Antibody variants against the H/ACA RNA-protein complex protein Gar1

The target was Gar1 from a Candidatus Bathyarchaeota archaeon: MLGVILKVKGAIKIGKIVLKTLTNHLVAEAYEIPRIYELVYNKNGEEIGMVIDILGNVNTPFLTIKPSDRYKYKVNKLVGEDIFAIRFKGKPKQYNRSP

The starting antibody Fv, with its heavy chain (HC) and light chain (LC) each numbered sequentially, was: VH: EVQLVQSGPELKKPGASVKVSCKASGYTFTDHIINWVRQAPGQGLEWMGWIHAGGNATTYADDFKGRFVFSLDTSVSTAYLQISSLKAEDTAVYYCEREIGSDNWGQGTLVTVSS VL: DIQVTQSPSSLSASVGDRVTITCITSTDSGEDINWYQQKPGKVPKLLISGASDLEPGVPSRFSGSGSGTDFTLTISSLQPEDVATYYCLQLENFVATFGQGTKVEIK

The predicted pose of the binder on its target:
């Protein structure tokens, strides 16, 4: 039996940014539904923003994303980018943030 | 403001263990990755891996799979690097960083391993 | 395995000189190269992200260029405070790889 080194669960593609809003937020199509306030990353592992809303219906969900500080003055660079979230196995997160 | 404050320098003998702490403030600790970087004296920067502070997701660089363990105490917004079975070549400054490839670094912790 | 090679490993130049440091990656990086400056005894400071985007507060004499596998950091007019070691960083698939560094000194 070949020993398989299990990849630690990592980032998965959860959507694609399709536009920016006049309020300097991003709208993404969602392939998977994240949690509100979950951070999203580009394909390389750079933090690009935070999910602040989930819109649409189960068949056509969209995300509203607040860009990170690095991107808040260059959000146009993110339009068309795939977005990734880090997924966890098993344990519930402790959450103590106030929105 | 984002701050990462690391524990002070350590002097250890070969075979001992060390636990470096990285205390975060100014942001929601459990939302972010803590990245670890090593720099041996007079040498370059070497990526060690990361841990997501919201859970147990980790990635270790190949050279750091084994004796190097990332851990967390979310009640005090602190990440830890534990190094077991210390060797002389583990002598280095160890940095924590919020997110990968960022500009939010701890001040570094010198670990010296000497007979 | 990703390899990131900087050249030169060190250089010596006069104040006012144009300095060029190269970073070559073994895999196509697109534009996913960051550049760091580390002065002696200090923590690394991010200068450039995304191959060419200057970070806030970084002097305009610094610039970055390149795509794919070949990347360049340029200091258009070297200043005494630019004495440091410079590192490129390739970030790919949540894995980071530093180049070995380039020491920059004043003649």
């Amino acid at each position: 039996m070949l020993g398989v080194i299990l990849k630690v669960k990592g980032a998965i593609k959860i959507g694609k940014i399709v536009l920016k809003t006049l309020t300097n937020h991003l709208v993404a199509e969602a392939y998977e539904i994240p949690r509100i306030y979950e951070l999203v990353y580009n394909k390389n592992g750079e933090e690009i923003g935070m999910v602040i809303d989930i819109l649409g219906n189960v068949n056509t969900p969209f995300l509203t994303i607040k860009p990170s500080d690095r991107y808040k003055y260059k959000v146009n660079k993110l339009v068309g980018e795939d977005i990734f979230a880090i997924r966890f196995k098993g344990k519930p997160k402790q959450y103590n943030r106030s929105p | 403001e984002v701050q990462l404050v690391q524990s002070g320098p350590e002097l250890k003998k070969p075979g001992a263990s060390v636990k470096v702490s990285c205390k975060a403030s100014g942001y929601t600790f459990t939302d972010h990755i803590i990245n670890w970087v090593r720099q041996a004296p007079g040498q370059g920067l070497e990526w060690m891996g990361w841990i997501h502070a919201g859970g147990n997701a980790t990635t270790y660089a190949d050279d750091f799979k084994g004796r190097f363990v990332f851990s967390l105490d979310t009640s005090v917004s602190t990440a830890y690097l534990q190094i077991s079975s210390l060797k002389a070549e583990d002598t280095a400054v160890y940095y924590c960083e919020r997110e990968i490839g960022s500009d939010n670094w701890g001040q570094g912790t010198l670990v010296t391993v000497s007979s | 395995d990703i390899q990131v090679t900087q050249s030169p490993s060190s250089l010596s130049a006069s104040v006012g000189d144009r300095v060029t440091i190269t970073c070559i990656t073994s895999t196509d990086s697109g534009e996913d190269i960051n550049w760091y400056q580390q002065k002696p005894g200090k923590v690394p400071k991010l200068l450039i992200s995304g191959a060419s985007d200057l970070e806030p507060g970084v002097p305009s004499r610094f610039s970055g260029s390149g795509s794919g596998t070949d990347f360049t950091l340029t200091i258009s007019s070297l200043q005494p405070e630019d004495v440091a070691t410079y590192y490129c960083l390739q970030l790919e698939n949540f894995v980071a790889t530093f180049g070995q560094g380039t020491k920059v000194e004043i003649k």

All structures here were computed rather than measured, so every effect on binding is a prediction.

1. The first variant combined HC p.His52Arg and HC p.Thr58Gly, both in CDR-H2. His52 had rested against the target's Ile86 and Phe88, while Thr58 only grazed its Val8. Compared with the starting design, the pair was predicted to be very harmful. No reliable binding arrangement emerged. A long, charged arginine may suit that hydrophobic patch poorly, though glycine could also have loosened the loop.

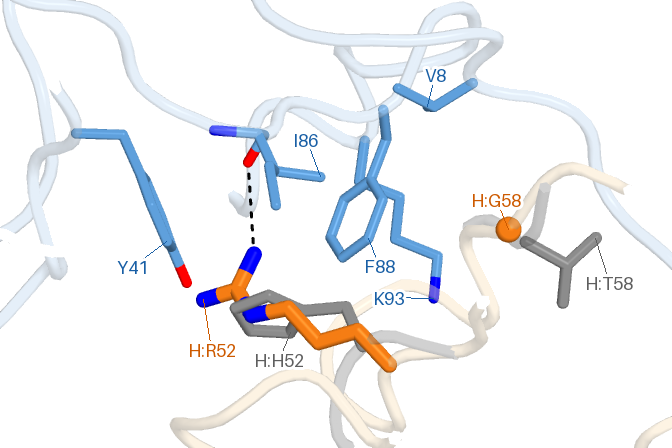
HC p.His52Arg and HC p.Thr58Gly near target Val8, Ile86 and Phe88, with old side chains in gray, new ones in orange and target residues in blue. Throughout, dashed lines are the polar contacts of just the one model drawn; the description keeps to bonds found in a majority of the models.

2. LC p.Asn93Gly removed a CDR-L3 side chain that had lightly brushed the target's Lys43 and Asn44. This mutation was predicted to be harmless, leaving things about level. Gly93 formed a backbone-to-backbone hydrogen bond with target Lys43, and the asparagine side chain seemed dispensable. With no clear gain, the starting design remained the best design so far.

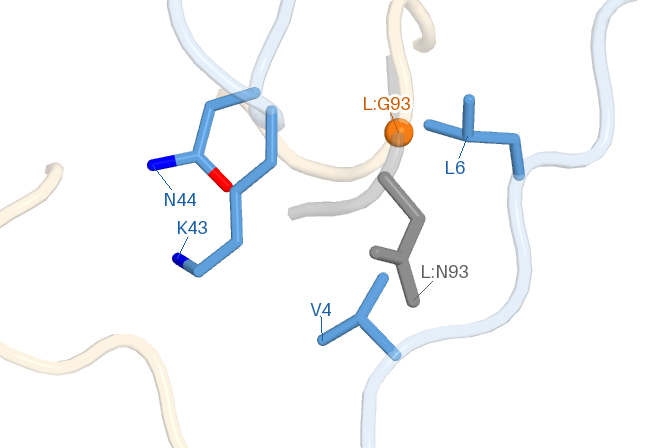
LC p.Asn93Gly beside target Lys43 and Asn44.

3. Next came HC p.Arg98Met with HC p.Glu99Tyr, in CDR-H3. Arg98 had made only glancing contact with target Glu47. Glu99 had hydrogen-bonded to target Tyr41 and packed against both Tyr41 and Glu47, despite sharing the latter's negative charge. The variant was predicted to be severely harmful, and its position on Gar1 became uncertain. Losing the hydrogen bond may have outweighed any relief of repulsion, but the arginine's removal could also have mattered.

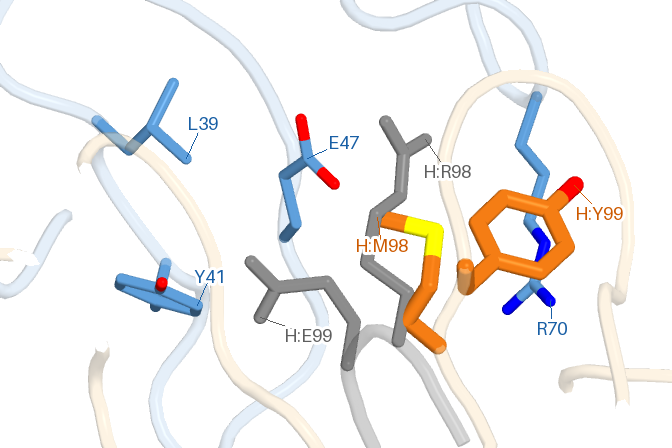
HC p.Arg98Met and HC p.Glu99Tyr, overlaid on the earlier pose, with target Tyr41 and Glu47.

4. HC p.Thr28Glu was paired with HC p.Glu99Ile. Thr28, in CDR-H1, had just reached the target's Arg97, and Glu99 lay against its Tyr41 and Glu47. Together they were predicted to be very harmful, with no dependable complex to inspect. An isoleucine side chain cannot hydrogen-bond to tyrosine, which offered one explanation, although the mutations were not separated.

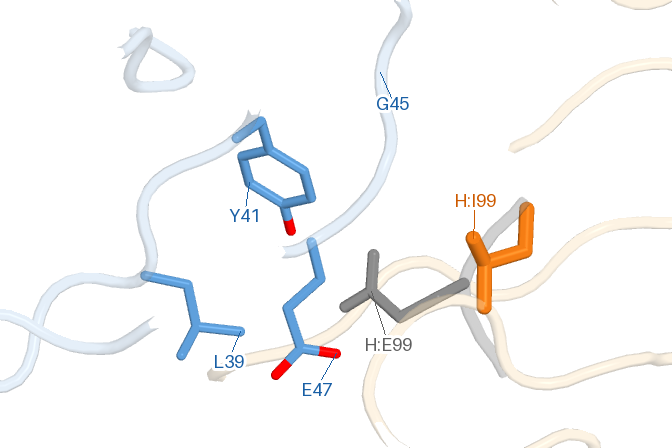
HC p.Glu99Ile, overlaid on the earlier pose, with target Tyr41 and Glu47.

5. This variant carried HC p.Ala57Asp and HC p.Ile100Arg. Ala57, in CDR-H2, had leaned on target Phe88, and Ile100, in CDR-H3, had skimmed target Gly45. The combination was predicted to be strongly harmful. The model could not place the antibody with confidence. Both mutations put a charge where a nonpolar side chain had been, and either might have been costly, for example by pressing a carboxylate against an aromatic ring.

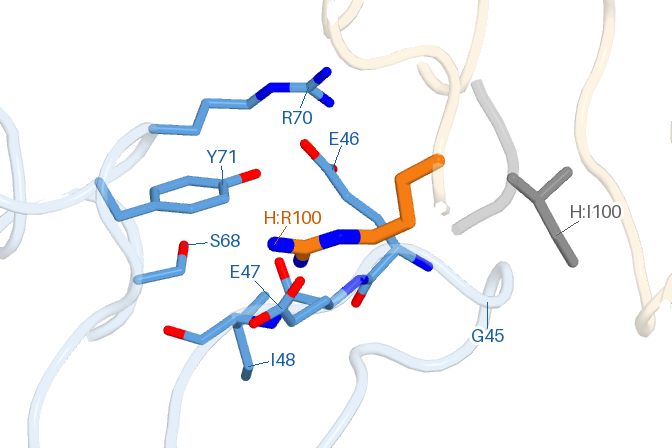
HC p.Ile100Arg, overlaid on the earlier pose, with target Gly45, Glu46 and Glu47.

6. HC p.Thr28Ile and HC p.Glu99Ser revisited the threonine that grazed target Arg97 and the glutamate bonded to target Tyr41. This pair was predicted to be harmful, though less dramatically than the earlier pair at these positions. The binding mode was again unresolved. Serine is polar but probably too short to reproduce glutamate's contacts; the share owed to Ile28 remained unknown.

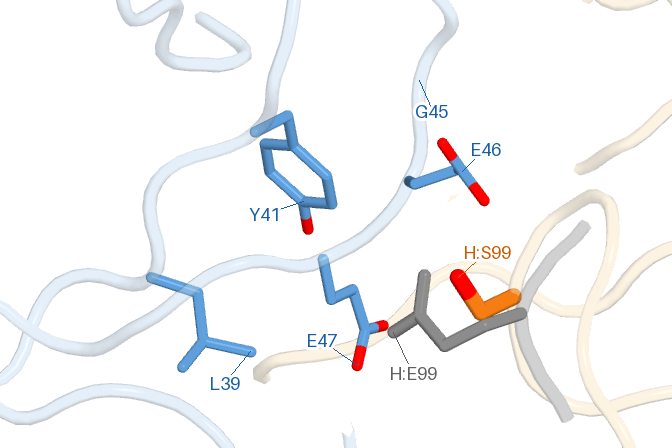
HC p.Glu99Ser near target Leu39, Tyr41 and Glu47.

7. HC p.Ile33Met and LC p.Leu91Val changed one hydrophobic residue on each chain. Ile33, in CDR-H1, had sat against the target's Tyr41 and Ile86. Leu91, in CDR-L3, had covered the target loop of Asn44, Gly45 and Glu46. The result was predicted to be very harmful, and no convincing docking was found. Both replacements were still hydrophobic, suggesting that shape mattered at one or both sites: valine is shorter than leucine, and methionine lacks isoleucine's branch.

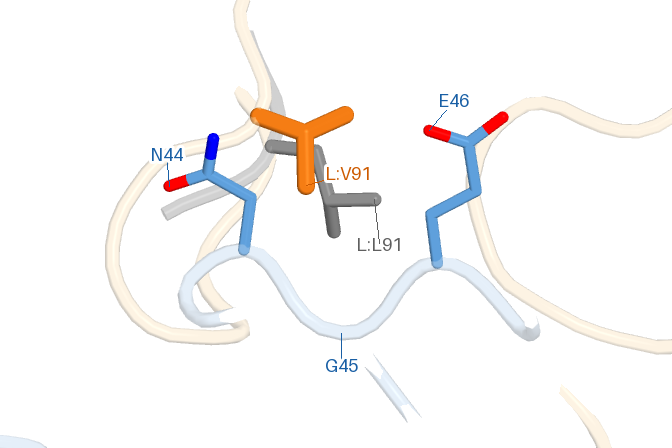
LC p.Leu91Val beside target Asn44, Gly45 and Glu46.

8. HC p.Thr28Val came with LC p.Leu91Asp. The threonine had scarcely met target Arg97, whereas the leucine had lain along target Asn44, Gly45 and Glu46. These mutations were predicted to be severely harmful. New contacts could not be assigned reliably. Aspartate would give up the leucine's nonpolar surface and bring a negative charge near target Glu46, making it the likelier, though unproven, cause.

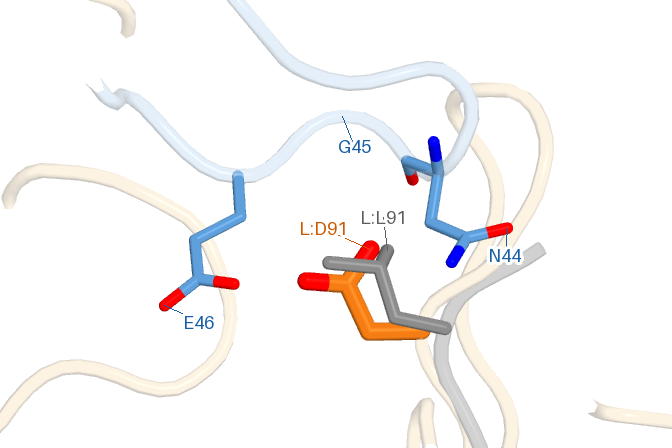
LC p.Leu91Asp, overlaid on the earlier pose, with target Asn44, Gly45 and Glu46.

9. LC p.Asn93Trp, on its own, replaced the asparagine at the edge of target Lys43 and Asn44. It was predicted to be harmful, and the complex lost its well-defined arrangement. Since glycine had been tolerated here, the trouble probably came from accommodating a bulky indole ring beside the target loop.

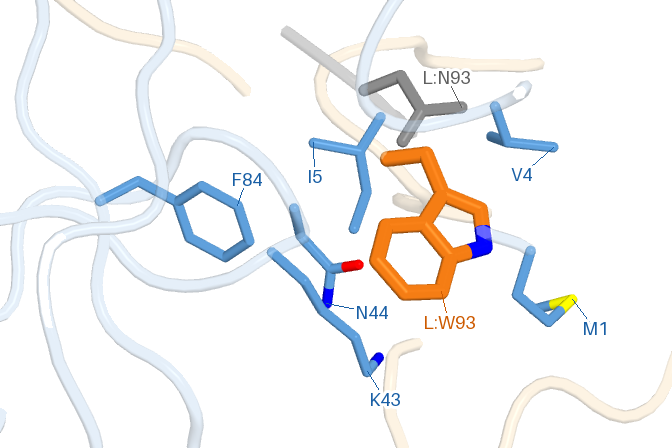
LC p.Asn93Trp near target Lys43, Asn44 and Phe84.

10. The next variant joined HC p.Asp31Asn to HC p.Arg98Pro. Asp31, in CDR-H1, had packed against target Leu39 and formed a salt bridge with target Arg97, while Arg98 had brushed target Glu47. The pair was predicted to be very harmful. No trustworthy placement remained. Proline could have distorted the base of CDR-H3, and asparagine would forfeit the salt bridge, but this variant could not distinguish those effects.

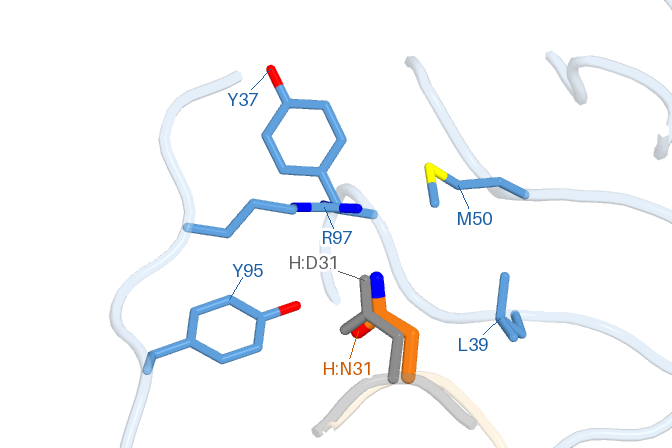
HC p.Asp31Asn, overlaid on the earlier pose, with target Tyr37, Leu39 and Arg97.

11. HC p.His52Met was tested with LC p.Asp53Ser. His52 had contacted the target's Ile86 and Phe88, and Asp53, in CDR-L2, had made salt bridges to its Lys74 and Lys77. This variant was predicted to be strongly harmful, leaving the antibody's orientation in doubt. Neutral serine could not replace those charge pairs, and methionine, like arginine earlier, lacked histidine's flat ring. Either loss might have been responsible.

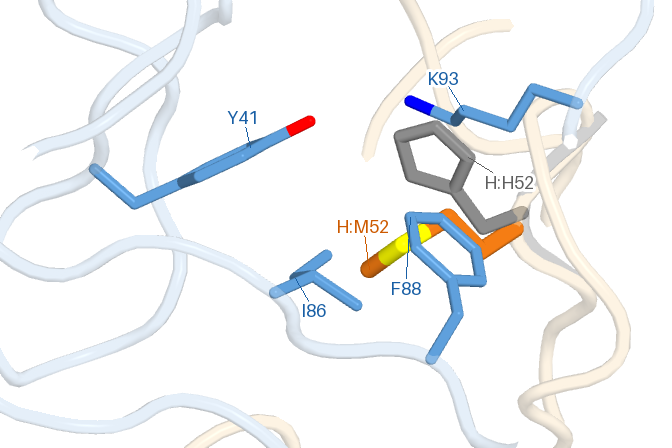
HC p.His52Met, overlaid on the earlier pose, with target Ile86 and Phe88.

12. HC p.Thr58Gln and LC p.Glu92Arg altered two peripheral residues. Thr58 had grazed target Val8, and Glu92, in CDR-L3, had grazed target Asn44. The pair was predicted to be helpful and became the best design so far. Gln58 made no consistent contact, Arg92 still only brushed target Asn44, and HC Ala57 lost its packing against target Phe88. These contacts did not explain the gain, and neither mutation could be credited alone. Both were carried forward.

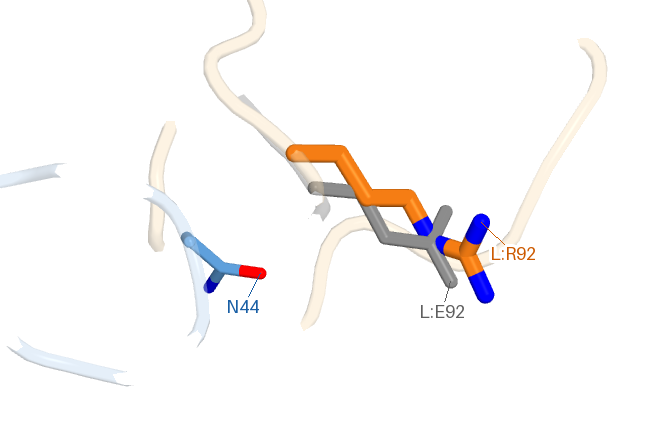
LC p.Glu92Arg beside target Asn44.

13. On that new background, HC p.Glu99Gly removed the side chain that hydrogen-bonded to target Tyr41 and lay against target Glu47. This single mutation was predicted to be very harmful, and the complex could no longer be modelled confidently. Here the effect belonged to position 99 alone. Together with the tyrosine, isoleucine and serine variants, it suggested that glutamate's reach and hydrogen bond were worth more than the nearby repulsion cost, although glycine may also have made the loop floppier.

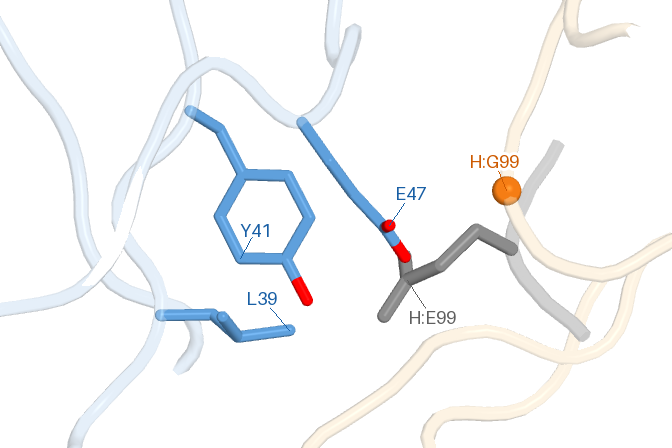
HC p.Glu99Gly near target Leu39, Tyr41 and Glu47.

14. LC p.Asp32Phe changed a CDR-L1 residue that, in the best design so far, hydrogen-bonded to and packed against target Asn44, close to the like charge of target Glu46. The mutation was predicted to be severely harmful. No credible binding geometry emerged. Phenylalanine would remove the repulsion, but it probably sacrificed the hydrogen bond and crowded a polar loop.

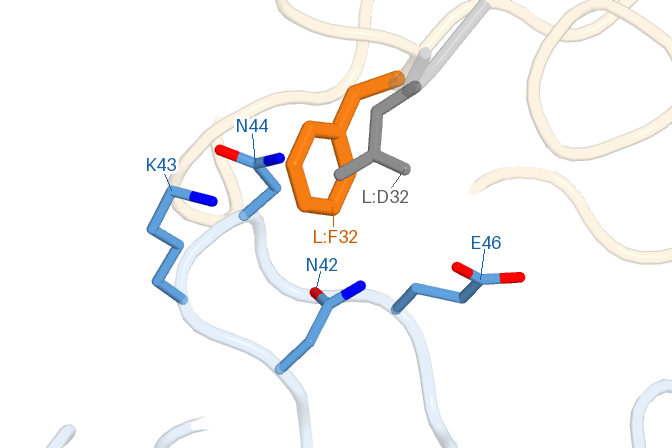
LC p.Asp32Phe, overlaid on the earlier pose, with target Lys43, Asn44 and Glu46.

15. LC p.Leu91Ser and LC p.Asn93Trp both fell in CDR-L3. Leu91 had covered target Asn44, Gly45 and Glu46, and Asn93 had lightly touched target Val8, Lys43 and Asn44. The variant was predicted to be very harmful, with the docking left uncertain. Tryptophan had already been unfavorable alone on the starting design. Serine, like valine and aspartate, may have been too small to replace the leucine, although none of the three was tested singly.

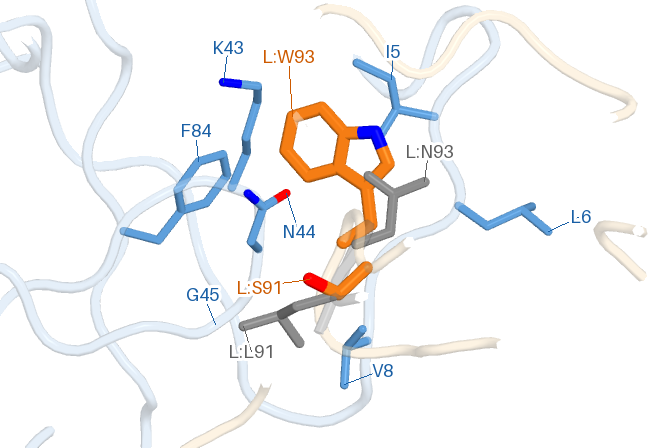
LC p.Leu91Ser and LC p.Asn93Trp near target Val8, Lys43, Asn44 and Gly45.

16. HC p.Asp31Leu returned to CDR-H1. In the best design so far, Asp31 only skimmed the target's Tyr37, Leu39 and Tyr41, and its original salt bridge was absent. The mutation was predicted to be helpful. Leu31 packed against target Tyr37, and a nonpolar side chain plausibly suited this aromatic and aliphatic surface better than an unpaired charge. The aspartate was thus dispensable on this background, and Leu31 joined the best design so far.

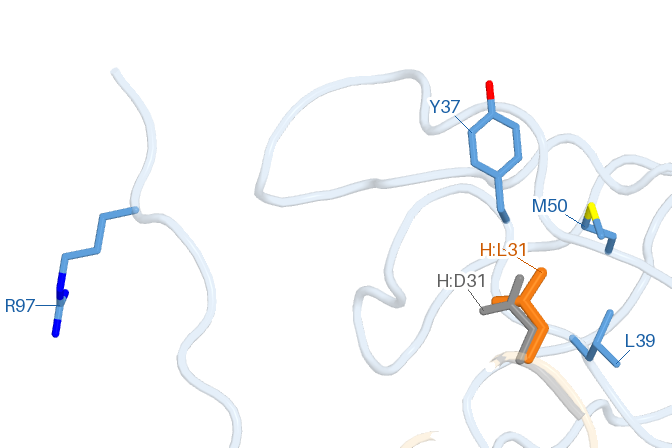
HC p.Asp31Leu near target Tyr37, Leu39 and Arg97.

17. HC p.Gly55Thr and HC p.Asn56Asp changed neighbors in CDR-H2. Gly55 had no consistent contact, and Asn56 had rested against target Lys89. Together they were predicted to be helpful, and both were kept. Thr55 brushed target Ile86 and Phe88, while Asp56 brushed target Phe88 and Lys93. HC Trp50 and HC Thr59 gained packing against target Val8, although HC Leu31 lost its packing against target Tyr37. The gain may have come from a resettling of the loop, or from a negative charge near the target's lysines, but neither mutation was isolated.

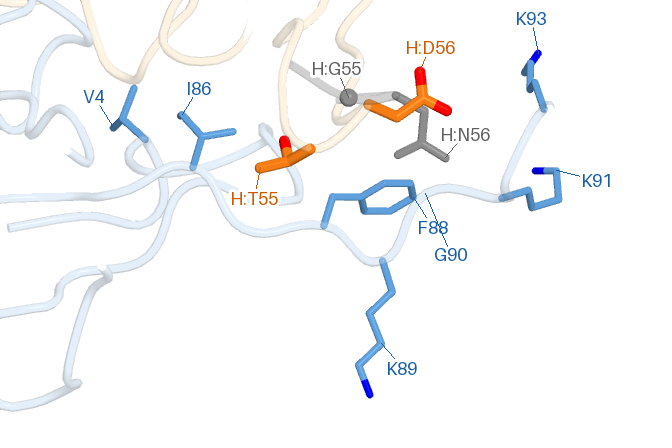
HC p.Gly55Thr and HC p.Asn56Asp near target Ile86, Phe88, Lys89 and Lys93.

That last variant was the best overall, with a confidently modelled interface and a large predicted improvement over the start. It carried HC p.Asp31Leu, p.Gly55Thr, p.Asn56Asp and p.Thr58Gln, together with LC p.Glu92Arg.

Its sequence was: VH: EVQLVQSGPELKKPGASVKVSCKASGYTFTLHIINWVRQAPGQGLEWMGWIHAGTDAQTYADDFKGRFVFSLDTSVSTAYLQISSLKAEDTAVYYCEREIGSDNWGQGTLVTVSS VL: DIQVTQSPSSLSASVGDRVTITCITSTDSGEDINWYQQKPGKVPKLLISGASDLEPGVPSRFSGSGSGTDFTLTISSLQPEDVATYYCLQLRNFVATFGQGTKVEIK

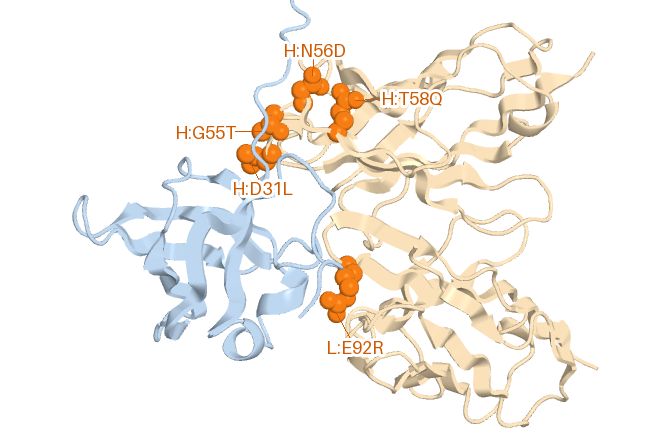
The final complex, with the target in pale blue, the antibody in pale orange and side chains differing from the start as orange spheres.

So what did this target want from a binder? The predictions favored well-fitted nonpolar and aromatic side chains over its strands and the adjoining Val8. HC His32 lay on target Leu39, HC Ile33 on target Tyr41, and HC Trp50 and His52 on target Ile86, with Trp50 and HC Thr59 also covering target Val8. LC Phe94, never mutated, touched the target's Val8, Ala11, Tyr41, Gly45, Phe84 and Ile86 and made a backbone hydrogen bond to its Asn44. LC Leu91 covered the target loop from Asn44 to Glu46.

They also favored precisely placed acidic residues. Single mutations gave the clearest support to HC Glu99, bonded to target Tyr41, and LC Asp32, bonded to target Asn44. LC Asp53 paired with target Lys74 and Lys77, while target Arg70 met LC Glu55, LC Ser49 and the backbone of HC Gly101.

The predictions argued against replacing HC Glu99 or LC Asp32 merely to relieve a nearby like charge, against tryptophan at LC 93 and, less certainly, against shrinking LC Leu91 or replacing HC His52. They favored keeping that core and varying its rim, where leucine at HC 31 and the paired mutations in CDR-H2 and CDR-L3 brought the computed gains.